Fitting a nanobody to a helical DUF6455 surface

This site poses a problem of mixed chemistry. Its helices expose methionines, leucines and alanines among aspartates, glutamates and arginines, so a binder must cover greasy surface while accommodating the charges beside it. The target is a DUF6455 domain-containing protein from Oricola, and the binder is a nanobody. All structures and binding changes here are computed predictions, not observations.

Target sequence: MGILARIADRMDRQSHLMDAMMDRLEVDREALAMDTCGARLEAAARSCLMCRDSEECGRWLDGKDDTAPTFCPNIQVFELHRK

Starting nanobody: QVQLQESGGGLVQPGGSLRLSCAASGDAWAILRMGWYRQSPGKQRELVATIIFGFIMPHVYSVKGRFTISRENAKNAWYLQMNSLKPEDTGVYYCHAVTFDFEPSWGQGTQVTVSS

This is the structural model for those sequences.
Amino acid sequence: MGILARIADRMDRQSHLMDAMMDRLEVDREALAMDTCGARLEAAARSCLMCRDSEECGRWLDGKDDTAPTFCPNIQVFELHRK
Amino acid sequence: QVQLQESGGGLVQPGGSLRLSCAASGDAWAILRMGWYRQSPGKQRELVATIIFGFIMPHVYSVKGRFTISRENAKNAWYLQMNSLKPEDTGVYYCHAVTFDFEPSWGQGTQVTVSS
Repeated sequence: MGILARIADRMDRQSHLMDAMMDRLEVDREALAMDTCGARLEAAARSCLMCRDSEECGRWLDGKDDTAPTFCPNIQVFELHRK
Repeated sequence: QVQLQESGGGLVQPGGSLRLSCAASGDAWAILRMGWYRQSPGKQRELVATIIFGFIMPHVYSVKGRFTISRENAKNAWYLQMNSLKPEDTGVYYCHAVTFDFEPSWGQGTQVTVSS
């Protein structure tokens, strides 16, 4: 049960980071969700779940810089669906 | 393995509402993505609503604004609230789950019929 709780905590943390990233980058969430019948969104979520740059992601989200978040494994798909 | 069972379908008049339920059993803790799909006669199955990581993506091209997906945290259950139903919403509604390790599961479907 301890391992399941840690996985659940990571999924929760990563979901908030991904949500904040999509807001900051002004991603068209409907367009992303519809891409390839949901497969693109699913792959993006999986990449974020496995991401090793969560601390850098958090720092970037806390900052006010307009720099591109090149650390993010989803940068290309987010840019593809940017409003 | 995840097993899914839909419920809540039925006959409803235009303008009415239905709430579909998707009960998950087995390894439900592993679900990364849950989606609702529908299939109308003569058409391909289409995504209606999806949820990922616990955030909501309620706006799907064909049903934007009328359908809301939600989760009951304690029950391993997901819901599709369907409001302002129209005859074109008639079809079989399926819940679909994918785990973080790539295991997909489909429910068997529940019929929704919107007719006068």

Numbering runs sequentially along each chain, without an antibody scheme. Mutations are always in the binder, and each trial builds on the current lead, initially the starting nanobody.

Is G54R+P58F predicted to let the binder engage the target more strongly?

Result: Yes, more strongly, and both mutations are kept. Neither original CDR2 residue holds a lasting contact. Arg54 now forms a salt bridge with the target's Asp12, while Phe58 lies against its Met22, Arg29, Ala33 and Leu41. Either the charge pairing or the covered hydrophobic surface could explain the gain.

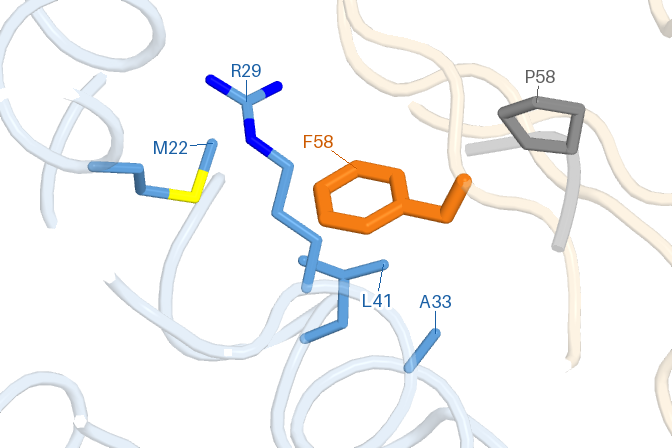
P58F beside target Met22, Arg29, Ala33 and Leu41, with the old side chain gray, the new one orange and target residues blue. Each close-up shows one of several predicted models, with close polar atoms joined by dashes; the text follows the consensus of the predictions, so the two can differ.

Is the L32F variant predicted to be worse at binding than the current lead?

Result: No, it is better, and it becomes the lead. In CDR1, Phe32 keeps leucine's contacts with target Ala45 and Arg46 and also reaches Leu49. The broader hydrophobic contact seems to outweigh the loss of backbone hydrogen bonds from CDR3 to Arg46.

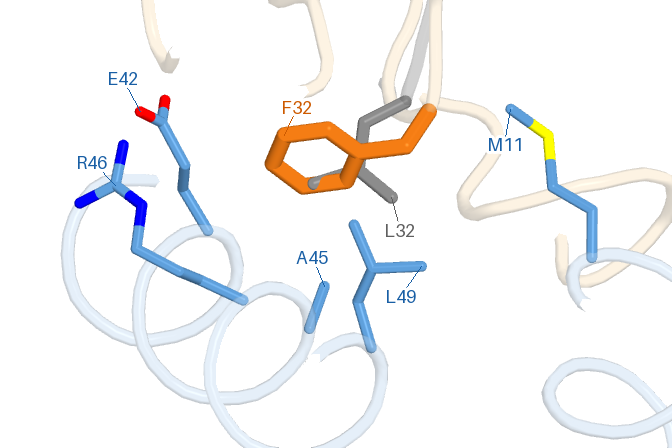
L32F with target Ala45, Arg46 and Leu49.

Might F53V+I56V+F102W be expected to bind more poorly?

Result: Yes, much poorer binding is expected. The pose shifts, and both CDR2 valines lose the target, whereas Phe53 and Ile56 covered its Ser15, Met18 and neighbors. In CDR3, Trp102 keeps target Arg46 but trades Met50 for Glu42. The valines may be too short, though no mutation is tested separately.

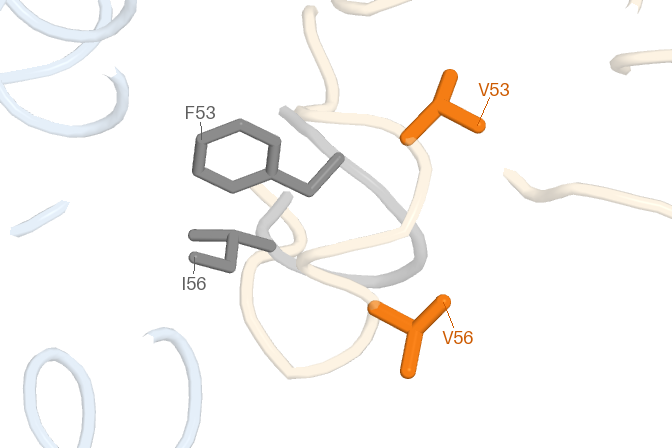
F53V+I56V, with the old binder laid onto the new pose.

Where does I52F+H96A land relative to the current lead in predicted binding?

Result: Far below it. Phe52 in CDR2 retains isoleucine's contacts with target Leu41 and Ala45 and adds Glu42, which His96 in CDR3 grazed and Ala96 misses. Several contacts elsewhere disappear, so the ring may crowd the interface, but losing histidine could also matter.

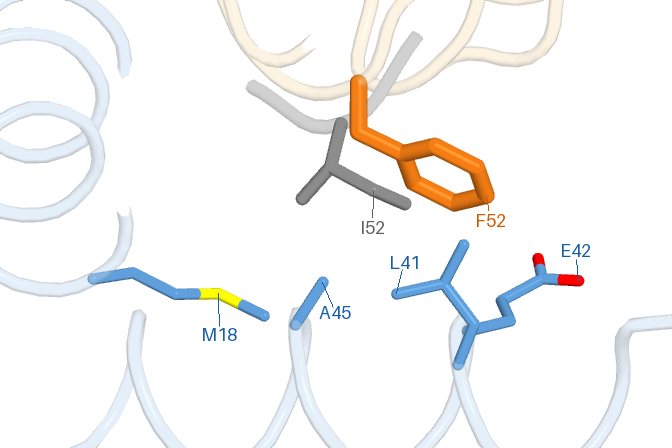
I52F among target Met18, Leu41, Glu42 and Ala45.

Does V98S+F102D reduce the binder's predicted affinity?

Result: No, it raises it, and this CDR3 pair is carried forward. Val98 merely rested against target Glu42, whereas Ser98 hydrogen-bonds to it. Asp102 gives up phenylalanine's contacts with target Arg46 and Met50. A hydroxyl suits a carboxylate neighbor, but the two mutations share the credit.

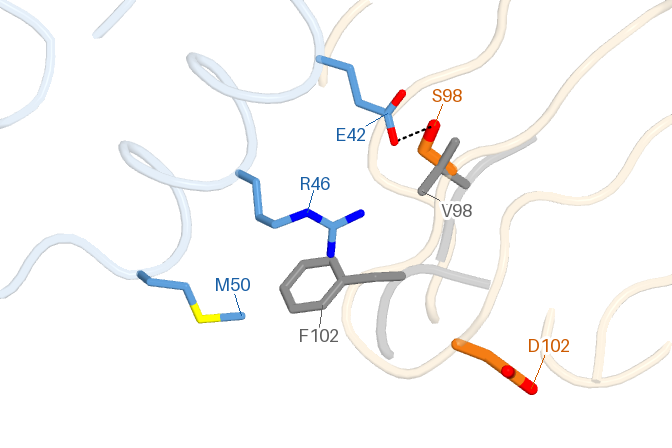
V98S+F102D with target Glu42, Arg46 and Met50.

What does R54K+I56L do to computed affinity?

Result: It raises it, giving a new lead. Lys54 loses arginine's salt bridge but stays against target Asp12, reaches Ala8 and Met11, and gains a backbone hydrogen bond with Ser15. Leu56 touches the same target residues as isoleucine: Ser15, Met18, Asp19 and Met22. CDR2 may simply sit better along this helix.

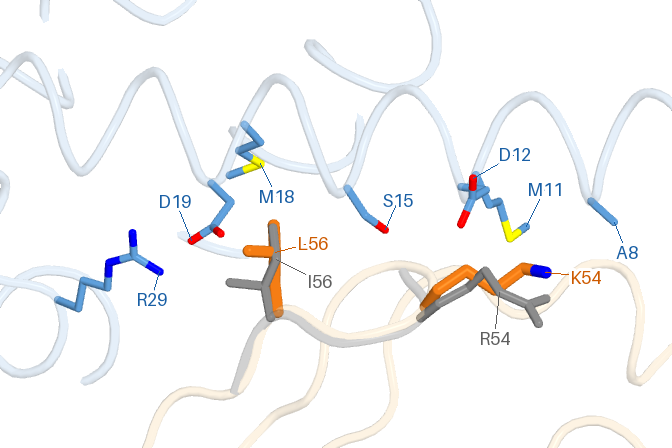
R54K+I56L near target Ala8, Met11, Asp12, Ser15, Met18 and Asp19.

Will M34E+S98L strengthen the modelled hold on the target?

Result: No, it weakens it greatly. Leu98 loses serine's hydrogen bond and its contact with target Glu42. The binder's position 34, in CDR1, stays off the target as either methionine or glutamate, so any effect there is probably indirect, perhaps on the nanobody's own fold.

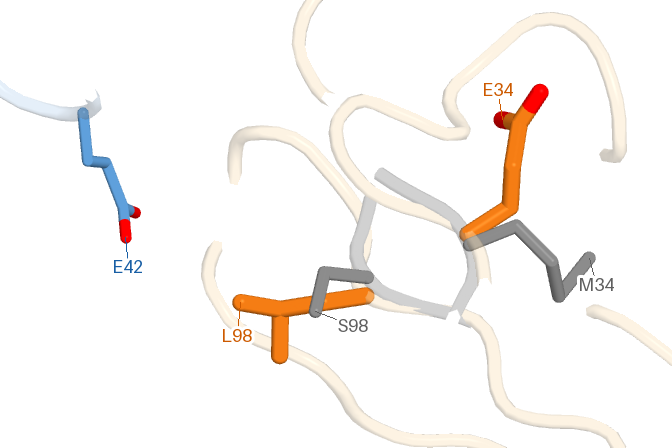
M34E+S98L and target Glu42, with the old binder laid onto the new pose.

Is I31Y+F53Y a worse binder than the current lead in the prediction?

Result: Yes, far worse. Tyr53 hydrogen-bonds to target Asp12 and the backbone of Ala8, but leaves Gln14, Ser15, Ala45, Cys48 and Leu49. Tyr31 in CDR1 loses isoleucine's faint contact with target Met11, and nearby Trp29 lets go of target Leu4 and Ile7. The new hydrogen bonds apparently cannot repay the lost packing.

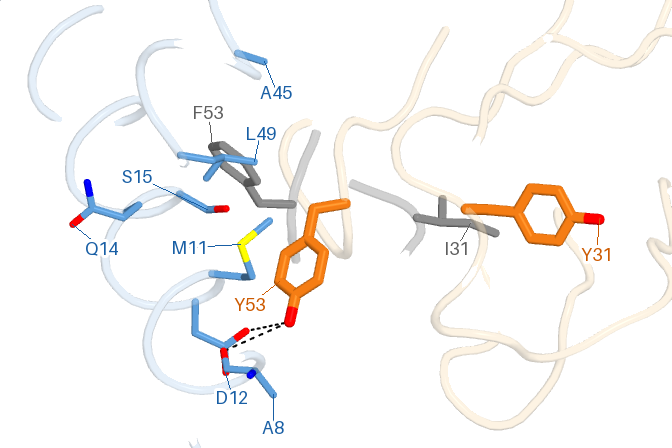
I31Y+F53Y with target Ala8, Met11, Asp12, Ala45 and Leu49.

Might S98L alone be expected to bind more poorly?

Result: Yes, much poorer binding is expected. Leucine only brushes target Glu42 and Arg46, and serine's hydrogen bond to Glu42 is gone. A new salt bridge from binder Asp102 to Arg46 does not compensate. In this setting, the polar partner for Glu42 appears valuable.

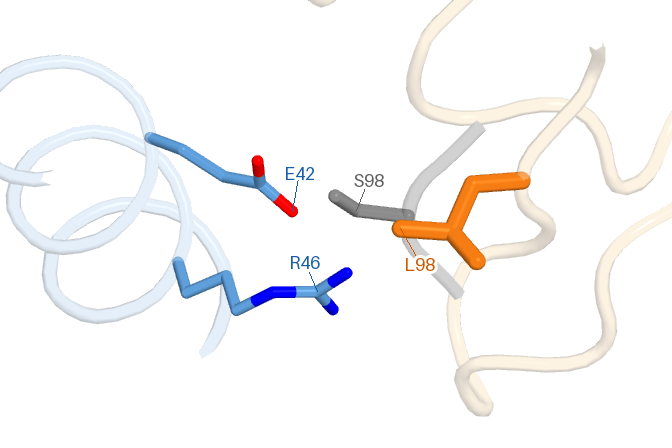
S98L beside target Glu42 and Arg46.

Where does the model place F58A+H59V relative to the current lead?

Result: Below it. Ala58 touches only target Glu30, abandoning the patch around Met22 and Leu41 that phenylalanine covered. Next door, position 59 swaps a marginal contact with target Glu30 for one with target Met34. The missing ring is the likelier cause.

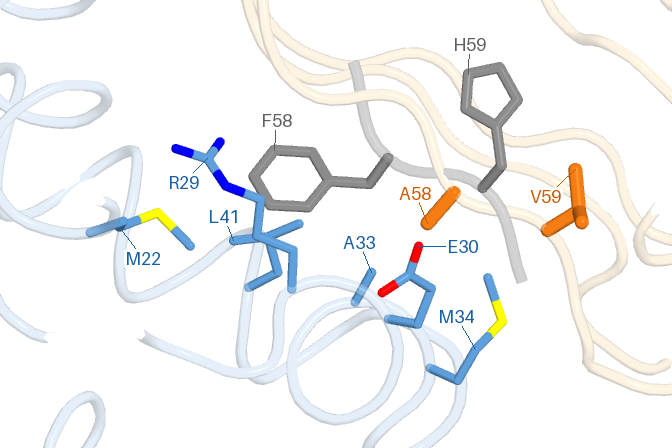
F58A+H59V with target Met22, Arg29, Glu30, Ala33, Met34 and Leu41.

Does L56Y reduce predicted affinity?

Result: Yes, sharply. Leucine nestled against target Ser15, Met18, Asp19 and Met22, but tyrosine leaves them all and just skims Arg29. Binder residues 53 and 54 lose contacts too, suggesting that the ring is too bulky and disturbs the loop.

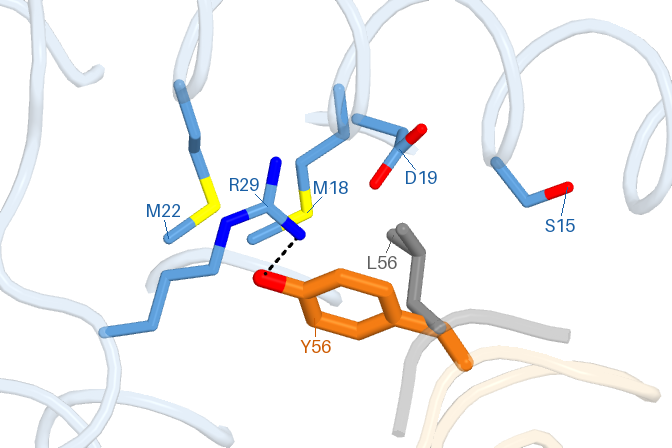
L56Y near target Ser15, Met18, Asp19, Met22 and Arg29.

What does R33A do to predicted affinity?

Result: It leaves it essentially unchanged, and the lead stands. Arg33 in CDR1 forms a salt bridge with target Glu42, while alanine makes no lasting contact. The bridge seems to add little, perhaps because pairing the charges only just repays the cost of stripping away their water.

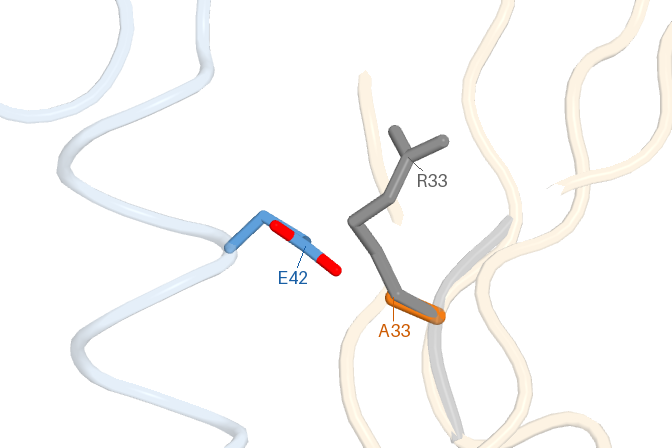
R33A beside target Glu42.

Will F58L let the binder engage more strongly in the model?

Result: No, far less strongly. Leucine still meets target Arg29, Ala33 and Leu41, but not Met22. Phenylalanine's reach and flat shape probably matter, though the contacts do not explain why leucine fares worse than the earlier alanine-containing variant.

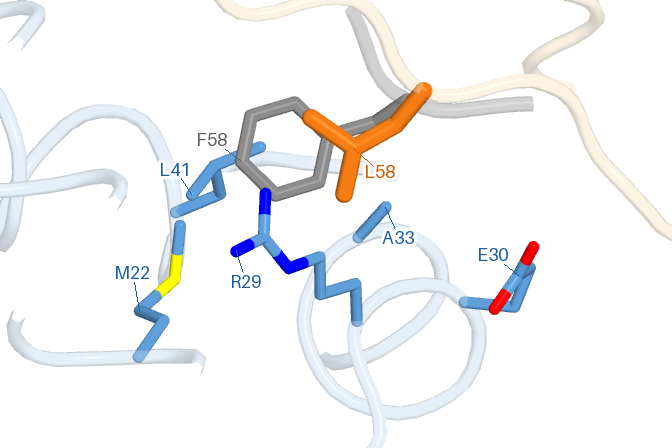
F58L among target Met22, Arg29, Ala33 and Leu41.

Is F53L+L56N predicted to bind worse than the current lead?

Result: No, it is about equivalent, and it is not adopted. Leu53 keeps target Gln14, Ser15 and Leu49 and adds Met18, but loses Met11, Ala45 and Cys48. Asn56 exchanges leucine's wider packing for hydrogen bonds to the side chain and backbone of target Ser15. These bonds may offset the lost hydrophobic contact.

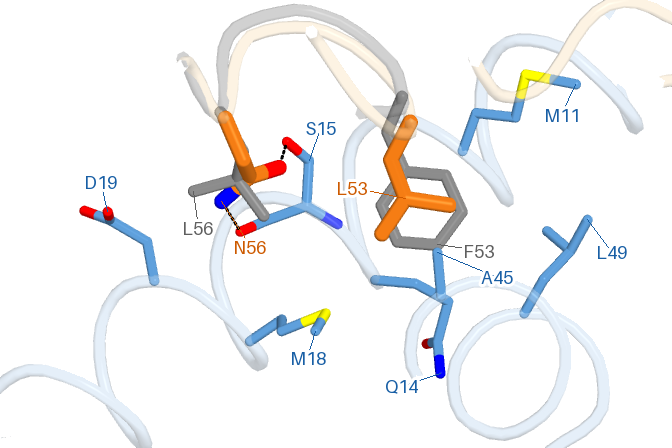
F53L+L56N with target Met11, Gln14, Ser15, Met18 and Leu49.

Might R33S+S98L+F100I be expected to bind more poorly?

Result: No; it should bind better, and all three mutations are kept. Ser33 replaces arginine's salt bridge with a hydrogen bond to target Glu42, against which Leu98 now rests. Ile100 in CDR3 keeps target Leu49, drops Ile7 and Met50, and gains a backbone hydrogen bond with Arg46, which also pairs with binder Asp102. Leu98 may be acceptable now because Ser33 makes room and takes over the hydrogen bond.

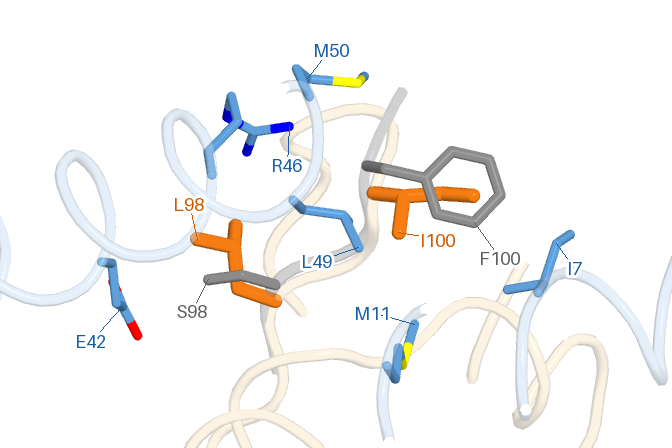
S98L+F100I with target Ile7, Glu42, Arg46, Leu49 and Met50.

Where does I31A+F58Y land against the current lead in computed binding?

Result: Far below it. Position 31 grazes target Met11 before and after. Tyr58 keeps target Ala33 but leaves Met22, Arg29 and Leu41 for Met34 and Cys37. Its hydroxyl may be unwelcome in the hydrophobic patch, although Ala31 could contribute.

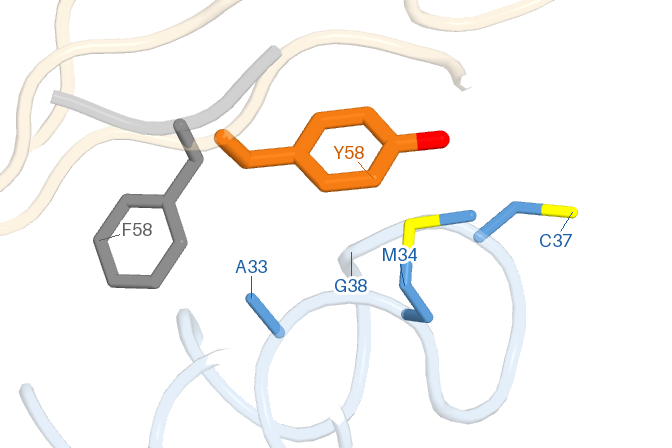
F58Y near target Ala33, Met34, Cys37 and Gly38, with the old binder laid onto the new pose.

Does K54S+L56Y reduce modelled affinity?

Result: Yes, by a large margin. Ser54 loses lysine's contact with target Asp12 and the backbone hydrogen bond with Ser15. Tyr56 hydrogen-bonds to target Arg29 but again leaves the helix that leucine covered. Given its earlier solo trial, tyrosine could account for much of the loss.

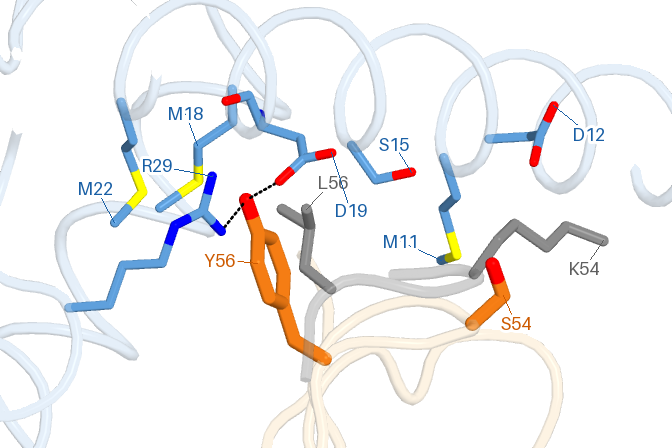
K54S+L56Y with target Asp12, Ser15, Met18, Asp19, Met22 and Arg29.

What does F53M+L98F do to expected affinity?

Result: It lowers it. Met53 keeps most of phenylalanine's contacts but loses target Ala45. Phe98 touches target Glu42 as leucine did, while binder Phe32 and Ser33 lose packing against that residue. Crowding around Glu42 is plausible, as is a looser fit at position 53.

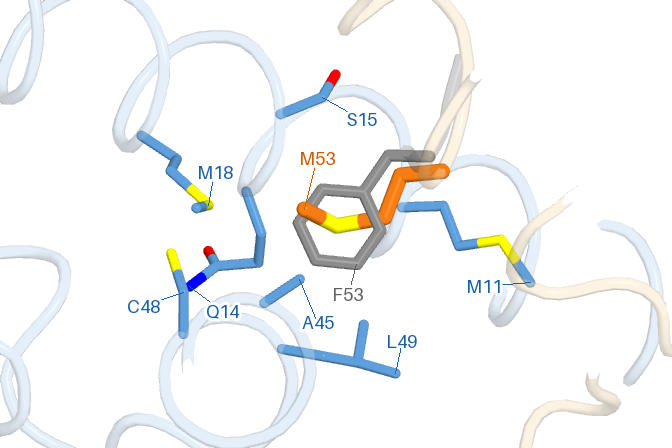
F53M among target Met11, Gln14, Ser15, Ala45 and Leu49.

The best design overall comes from the R33S+S98L+F100I trial. It is predicted to bind far better than the start, with a confidently modelled interface, and carries L32F+R33S+G54K+I56L+P58F+V98L+F100I+F102D.

Final nanobody: QVQLQESGGGLVQPGGSLRLSCAASGDAWAIFSMGWYRQSPGKQRELVATIIFKFLMFHVYSVKGRFTISRENAKNAWYLQMNSLKPEDTGVYYCHALTIDDEPSWGQGTQVTVSS

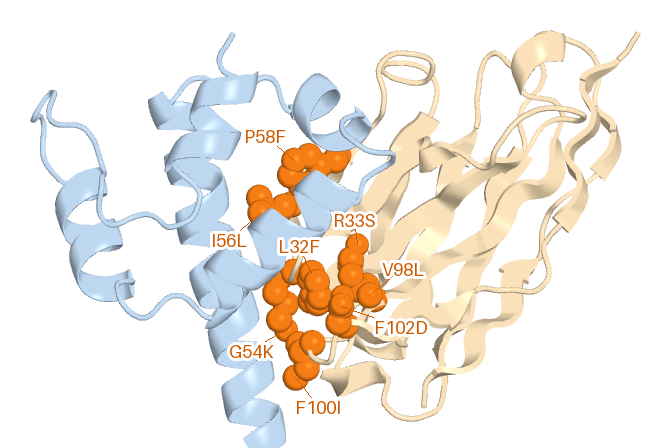
The final complex, with the target pale blue, the binder pale orange and side chains that differ from the start as orange spheres.

For this target, the predictions favor closely fitted hydrophobic side chains, mostly in CDR2. Binder Phe58 covers target Met22, Arg29, Ala33 and Leu41, Phe53 spans target Met11 to Leu49 across two helices, and Leu56 sits against target Met18 and Met22. Binder Phe32 and Ile52 flank target Ala45, and Lys54 lies beside target Asp12. Leu53 with Asn56 is a comparable alternative.

Around the charges, the predictions favor a serine, at binder position 33 or 98, to hydrogen-bond with target Glu42, whereas the salt bridge from Arg33 is dispensable. Binder Asp102 and the backbone of Ile100 meet target Arg46, though neither is tested alone.

The clearest changes to avoid are tyrosine at 56, leucine at 58, and leucine at 98 without its accompanying mutations. Combined trials also caution against valine at 53 and 56, tyrosine at 53 or 58, alanine at 58, and phenylalanine at 52 or 98.